Mutating a minibinder against ribosomal protein cS23

The target is small ribosomal subunit protein cS23 from Euglena myxocylindracea.

Target sequence: MQKFVWKVVCLENKIAICLDQQLADKTSPVTEYFFWPQSDAWDELNKLLESKPWITLSNRIFVLNILTDLINYWDEKKSFDQSDWPLLKEKFPDVVFIYIK

Starting minibinder: SEILDRLLEKAKNAKMSQELALVFARLRIVINRLYRKKRKGEKLTKDEREKLEKVLKEMMKKFREFRKKEGKKNAGMIKDIMKELKSYKRRLLN

A model of the two together, with the target as the first chain:
């Protein structure tokens, strides 16, 4: 069973985003970290994932739809505080959030 | 912005290929970011305008492909969406 997991580092006025692949009991990095909104992380991640031949179009669409919802939610909130974590976990159960002040 | 909101709602309600959904996902991010810049009184950069034009071209291409794949189903709606996207591009970039 192949599963992709977004990891999001919550920073002041930005988020850092990378994709990991979970294979059974191990995880391995698929991408490096990209920043939003200071850079166009969505476009950079889309291009990077497209360049990896083992990632199918279906899988890329799946993970990028999650990323789209996450980014738009962040743009509405403009920060992810510790008080937001219960709602973030509910809205994005498959995303790993890492909080750094 | 009213036109884009109607377009996104129509696309959300219509059955779409996964590829078209991804093009819409990118459009949602690009336009939302540009909208925030406009509300703050910031001008679009050359790079931002080029990215918007590219996304709109890709959407129009994907809608043409979607219409061919689906036959005549939703043909009228797809044509209207493409016309509105072209008009929106002109208004937003001017």
């Amino acid at each position: 069973m192949q599963k992709f997991v977004w990891k999001v580092v919550c920073l002041e006025n930005k988020i850092a985003i990378c994709l990991d692949q979970q294979l059974a009991d191990k995880t391995s990095p698929v991408t490096e970290y990209f920043f939003w909104p200071q850079s166009d992380a969505w476009d950079e991640l889309n291009k990077l994932l497209e360049s990896k031949p083992w990632i199918t179009l279906s899988n890329r669409i799946f993970v990028l739809n999650i990323l789209t919802d996450l980014i738009n939610y962040w743009d509405e909130k403009k920060s992810f505080d510790q008080s937001d974590w219960p709602l973030l976990k509910e809205k994005f159960p498959d995303v790993v959030f890492i909080y750094i002040k | 912005s009213e036109i884009l909101d109607r377009l996104l709602e129509k696309a959300k309600n219509a059955k779409m290929s996964q590829e078209l959904a991804l093009v819409f996902a990118r459009l949602r991010i690009v336009i939302n970011r540009l909208y925030r810049k406009k509300r703050k009184g910031e001008k679009l950069t050359k790079d931002e305008r080029e990215k918007l034009e590219k996304v709109l071209k890709e959407m129009m291409k994907k809608f043409r492909e979607f219409r061919k794949k689906e036959g005549k189903k939703n043909a009228g709606m797809i044509k209207d969406i493409m016309k509105e996207l072209k008009s929106y591009k002109r208004r937003l970039l001017n």

Every structure and outcome here comes from computed predictions of the interface, not from measurement.

1. Would R26K with I29S, both in the binder's second helix, be considered affinity-maturing? Neither old residue has a reliable partner, since the starting design cannot be placed on the target with confidence. No, predicted affinity stays about flat. The placement remains uncertain, and the starting design stays the parent, the design that receives the next mutations.

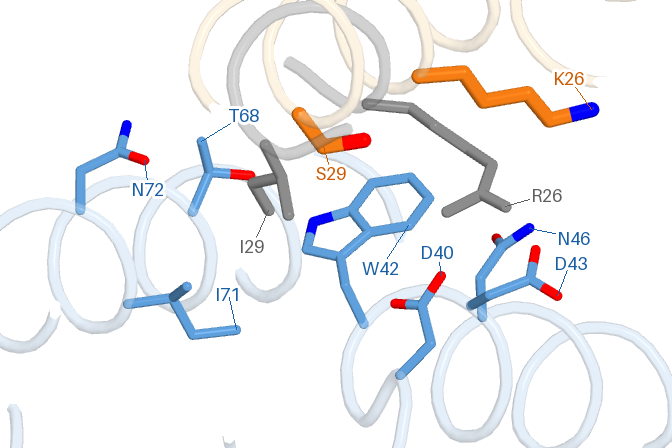
I29S and R26K near target W42, D43, T68 and I71, with old side chains gray, new ones orange and target residues blue. Dashes in these pictures mark polar contacts in a single prediction; the text counts only contacts that most of the models share.

2. Do Q18W and R26L, on the same helix and again with no known contacts to lose, favour binding or disfavour it? They disfavour it, the prediction says. Both make the surface greasier, but without a dependable pose there are no contacts to explain the drop.

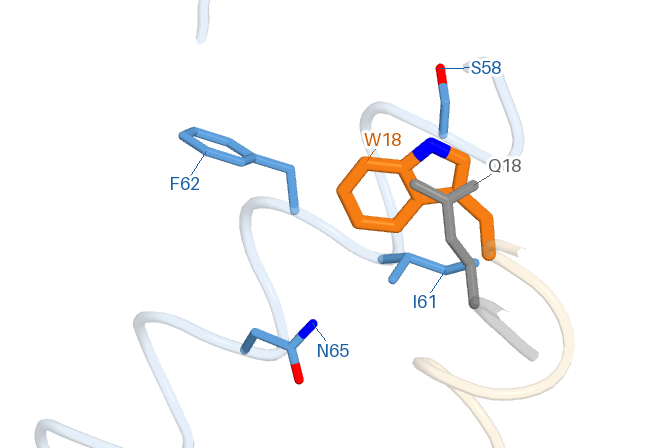
Q18W beside target S58, I61, F62 and N65.

3. How is the favourability of binding affected by R26Y and R28D, which replace two arginines on that helix? It is predicted to go down. The binder loses positive charge, but its position is still unresolved, so the cause is unclear. The parent stays.

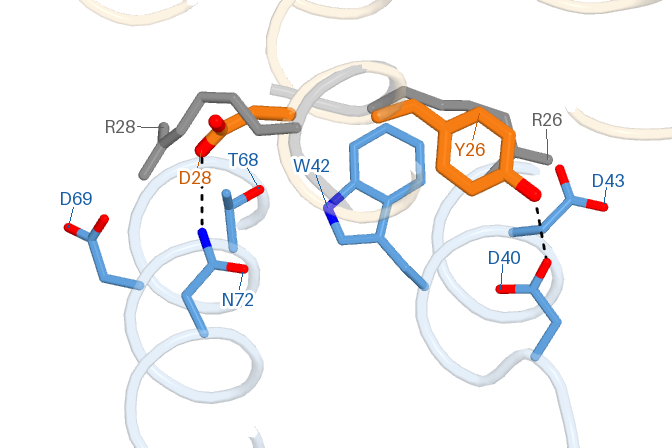
R26Y and R28D with target D40, W42, D43, T68, D69 and N72.

4. What verdict would you give K40E and E53K, opposite charge reversals in helices 2 and 3 of the still unplaced binder? Favourable: predicted binding goes up, and this becomes the parent. A definite pose emerges, with binder E40 forming a salt bridge to target K78, while K53 makes no lasting contact. Turning possible repulsion into attraction may be what helps, though neither mutation is tested alone.

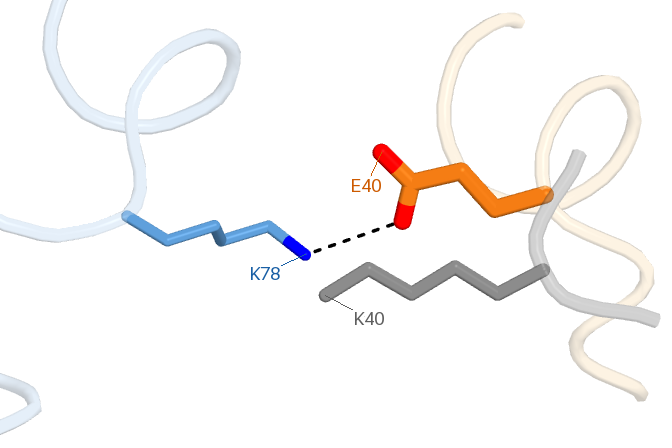
K40E beside target K78, with the old binder overlaid on the new pose.

5. Would R26M, R28N and R36S count as affinity-maturing? In the parent, R26 lies against target W42 and pairs with D43, R28 touches target T68 and pairs with D69, and R36 sits by target D75 and the like-charged K78. No, they sharply erode predicted affinity. The pose becomes unreliable, plausibly because three positive charges vanish from a helix facing an acidic surface.

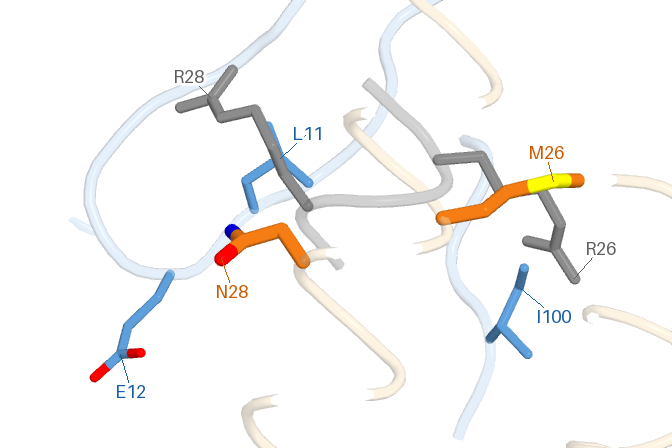
R26M and R28N with target L11, E12 and I100, the old binder overlaid on the new pose.

6. Do R28N and I29N favour binding or disfavour it? Binder R28 holds the salt bridge to target D69, and I29 nestles among target W42, T68 and I71. They strongly disfavour it in the prediction, and no trustworthy pose remains. Asparagine is neutral and polar, so it probably replaces neither arginine's charge nor isoleucine's hydrophobic packing.

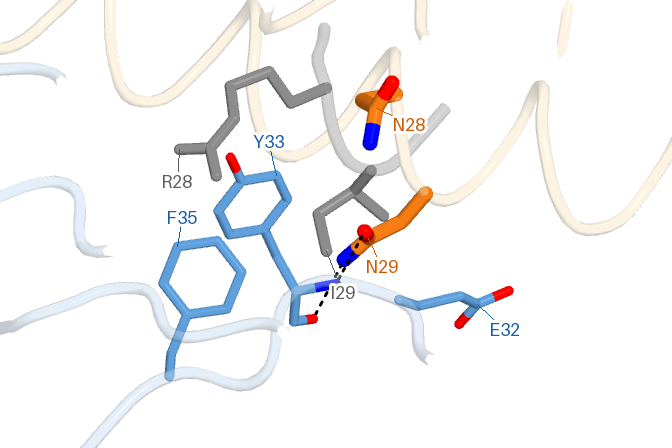
I29N and R28N with target E32, Y33 and F35, the old binder overlaid on the new pose.

7. What happens to the favourability of binding with Q18L, R26K and L85V? Binder Q18 rests on target L57, S58 and I61, R26 meets target W42 and D43, and L85, in helix 4, has no regular partner on the target. Computed favourability goes down, and the parent stays. The variant's placement is too uncertain to show which mutation is responsible.

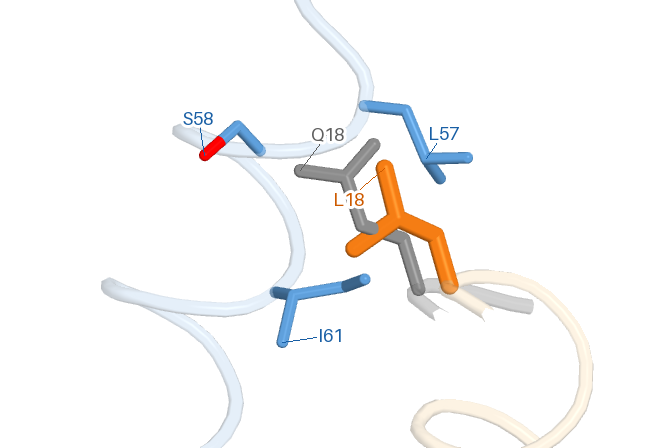
Q18L beside target L57, S58 and I61.

8. What is your verdict on A25L with N32H? Midway along helix 2, A25 only grazes target W42, N65 and T68, while N32 hydrogen-bonds to target N72. Favourable: modelled binding goes up, and both mutations are carried forward. L25 packs against target W42, L64, N65 and T68, and H32 bonds to the backbone of target N72 and reaches E76. The broader contact may outweigh the packing that binder Q18 and E19 lose on target S58 and L57, but either mutation could supply the gain.

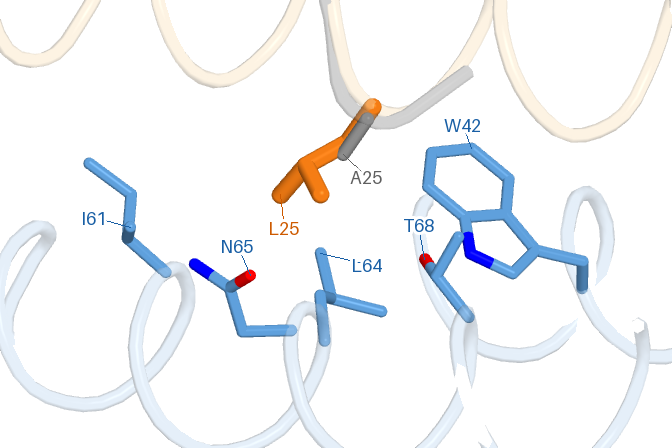
A25L among target W42, I61, L64, N65 and T68.

9. Would L25F with R36H mature affinity? Binder L25 occupies the patch between target W42 and N65, and R36 leans on target D75 and K78. No, predicted affinity erodes. F25 gains target I61 but loses T68, and H36 moves to target E76. Binder R39 also loses its salt bridge to E76, and L22 its contact with target L57. The bulkier ring may nudge the helix, or histidine may serve this acidic region less well than arginine.

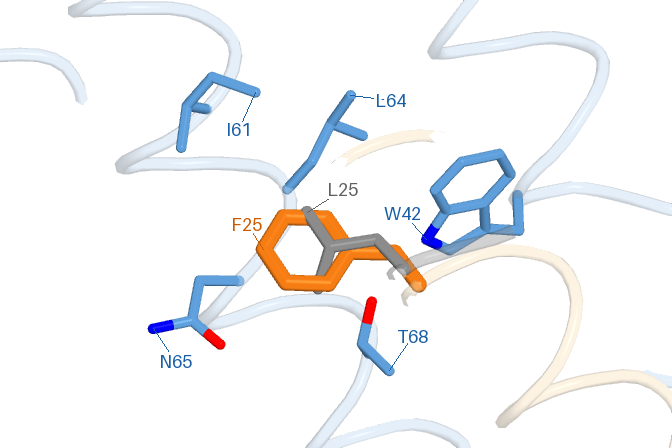
L25F among target W42, I61, L64, N65 and T68.

10. Do M16N, L25A and R26K together favour binding or disfavour it? Binder M16 is a loop residue with no steady partner, L25 contacts target W42, L64, N65 and T68, and R26 now touches only target W42. They favour it greatly in the prediction, making this the parent. K26 keeps W42 and forms salt bridges with target D40 and D43, the backbone of A25 hydrogen-bonds to target T68, and N16 brushes target L57. Binder Q18 gains a hydrogen bond to target S58 and L22 reaches target R60 and L64, though some contacts go, including binder E40's bridge to target K78. Returning to alanine may let the helix settle so that lysine reaches both acids. R26K also appears in trials 1 and 7 without a gain, so any benefit seems to depend on context.

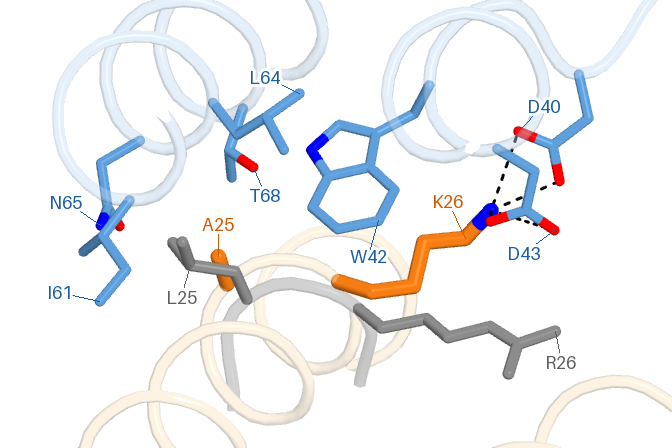
L25A and R26K with target D40, W42, D43, L64 and T68.

11. How do L22I and R28E affect the favourability of binding? Binder L22 sits among target L57, R60, I61 and L64, while R28 hydrogen-bonds to target N65 and pairs with D69. Predicted favourability falls steeply. The binder adopts a different pose, with I22 out of steady contact and E28 meeting target K7, Y33 and I98. Glutamate would probably be repelled by D69 at the old site, and isoleucine's branching may also fit poorly.

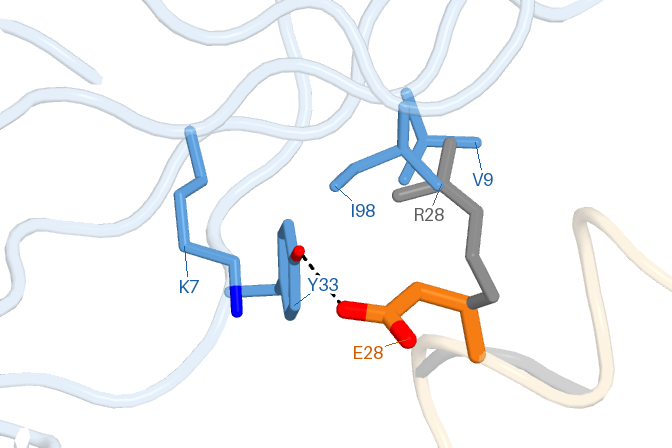
R28E with target K7, V9, Y33 and I98, the old binder overlaid on the new pose.

12. What verdict do Q18L and K26V deserve? Binder Q18 touches target L57 and I61 and bonds to S58, while K26 bridges target D40 and D43 beside W42. Unfavourable: predicted binding drops a long way. L18 and V26 retain the packing but cannot make the hydrogen bond or salt bridges, and binder L22 and I29 lose some contacts too. Hydrophobic contact alone seems insufficient for this pair of positions.

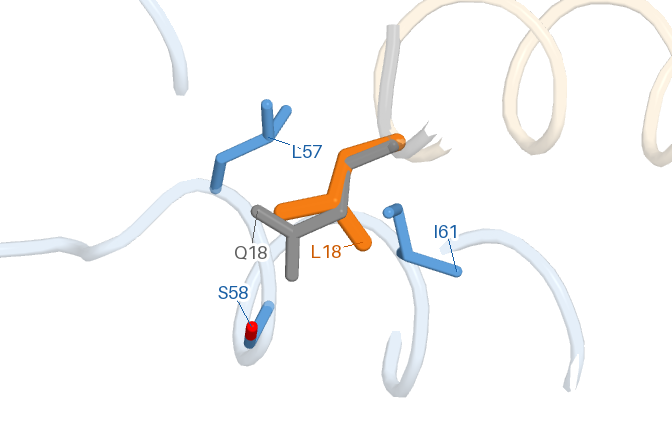
Q18L next to target L57, S58 and I61.

13. Would I29V, H32R and R39Y be an affinity-maturing set? Binder I29 fits against target W36, W42, T68 and I71, while target E76 takes a hydrogen bond from H32 and a salt bridge from R39. No, they erode predicted affinity. The shorter V29 loses W42, and Y39 finds no stable partner. Those losses apparently outweigh new salt bridges from binder R32 to target E76 and from binder R36 to target D75.

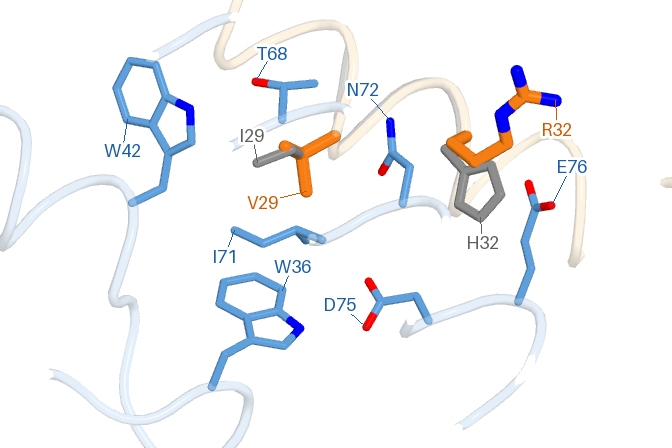
I29V and H32R with target W36, W42, I71, N72 and E76.

14. Do Q18I and R36Y favour binding or disfavour it? Binder Q18 bonds to target S58 between L57 and I61, and R36 pairs with target E76, close to the positive K78. They are predicted to disfavour it. I18 keeps only L57, and Y36 merely skims target D75, E76 and K78. Any relief from charge repulsion probably fails to repay the lost hydrogen bond and salt bridge.

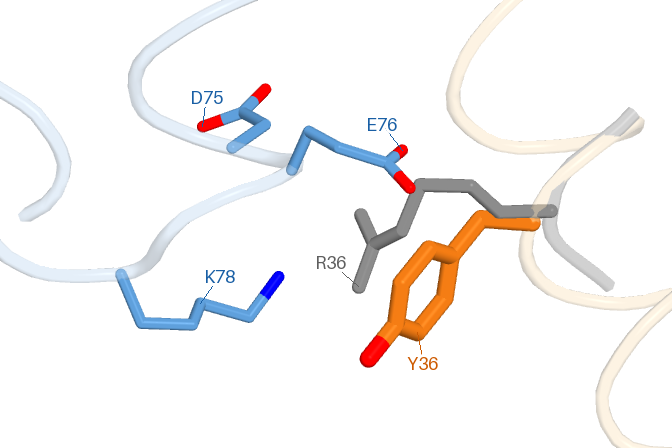
R36Y beside target D75, E76 and K78.

15. How is the favourability of binding affected by I3L, H32R and K54R? Binder I3 and K54, in helices 1 and 3, have no consistent target contact, while H32 touches target N72 and bonds to E76. It is essentially unaffected in the prediction, so the parent stays. R32 forms a salt bridge with E76 and R36 gains one with target D75, but I29 loses target T68. This looks like an even trade, which suggests that I29V or R39Y, more than H32R, explains trial 13.

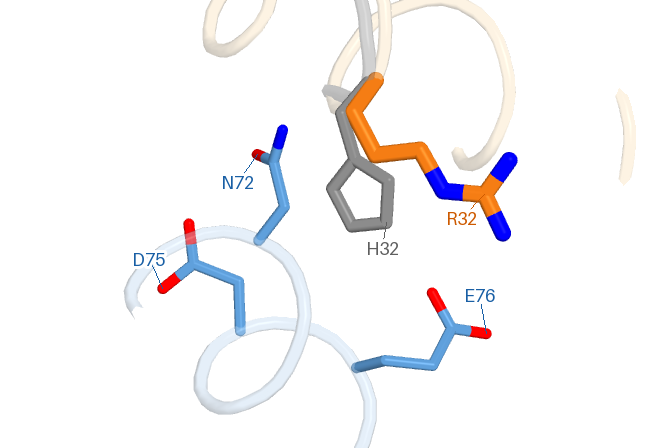
H32R beside target N72, D75 and E76.

The best design comes from trial 10 and is predicted to bind far better than the start. It carries M16N, R26K, N32H, K40E and E53K.

Final sequence: SEILDRLLEKAKNAKNSQELALVFAKLRIVIHRLYRKKREGEKLTKDEREKLKKVLKEMMKKFREFRKKEGKKNAGMIKDIMKELKSYKRRLLN

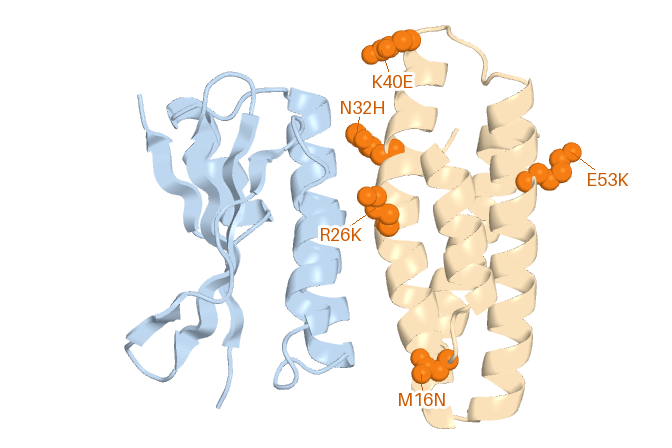
The final complex, with the target pale blue, the binder pale orange and side chains that differ from the start as orange spheres.

The predictions favour a binder that presents one helix, with hydrophobic anchors flanked by polar and positive side chains. Leucine at binder position 22 covers target L57, R60, I61 and L64, and isoleucine at 29 reaches target W36, W42, T68 and I71. Between them, position 25 is alanine in the best design, although leucine also appears in an improved one.

Around these anchors, the preferred side chains complement the target's acids and polar groups. Binder K26 pairs with target D40 and D43, binder R28 with target D69, and binder R36 and R39 with target E76. Position 32 seems to accept histidine or arginine, and glutamine at 18 supplies a hydrogen bond to target S58.

The predictions argue against replacing R28 with a neutral or acidic residue, putting hydrophobic residues at 18 or 26, shrinking I29, or removing the charge at 36 or 39. Variants with I22 or F25 also fare worse. Because every trial combines mutations, each of these preferences remains an inference.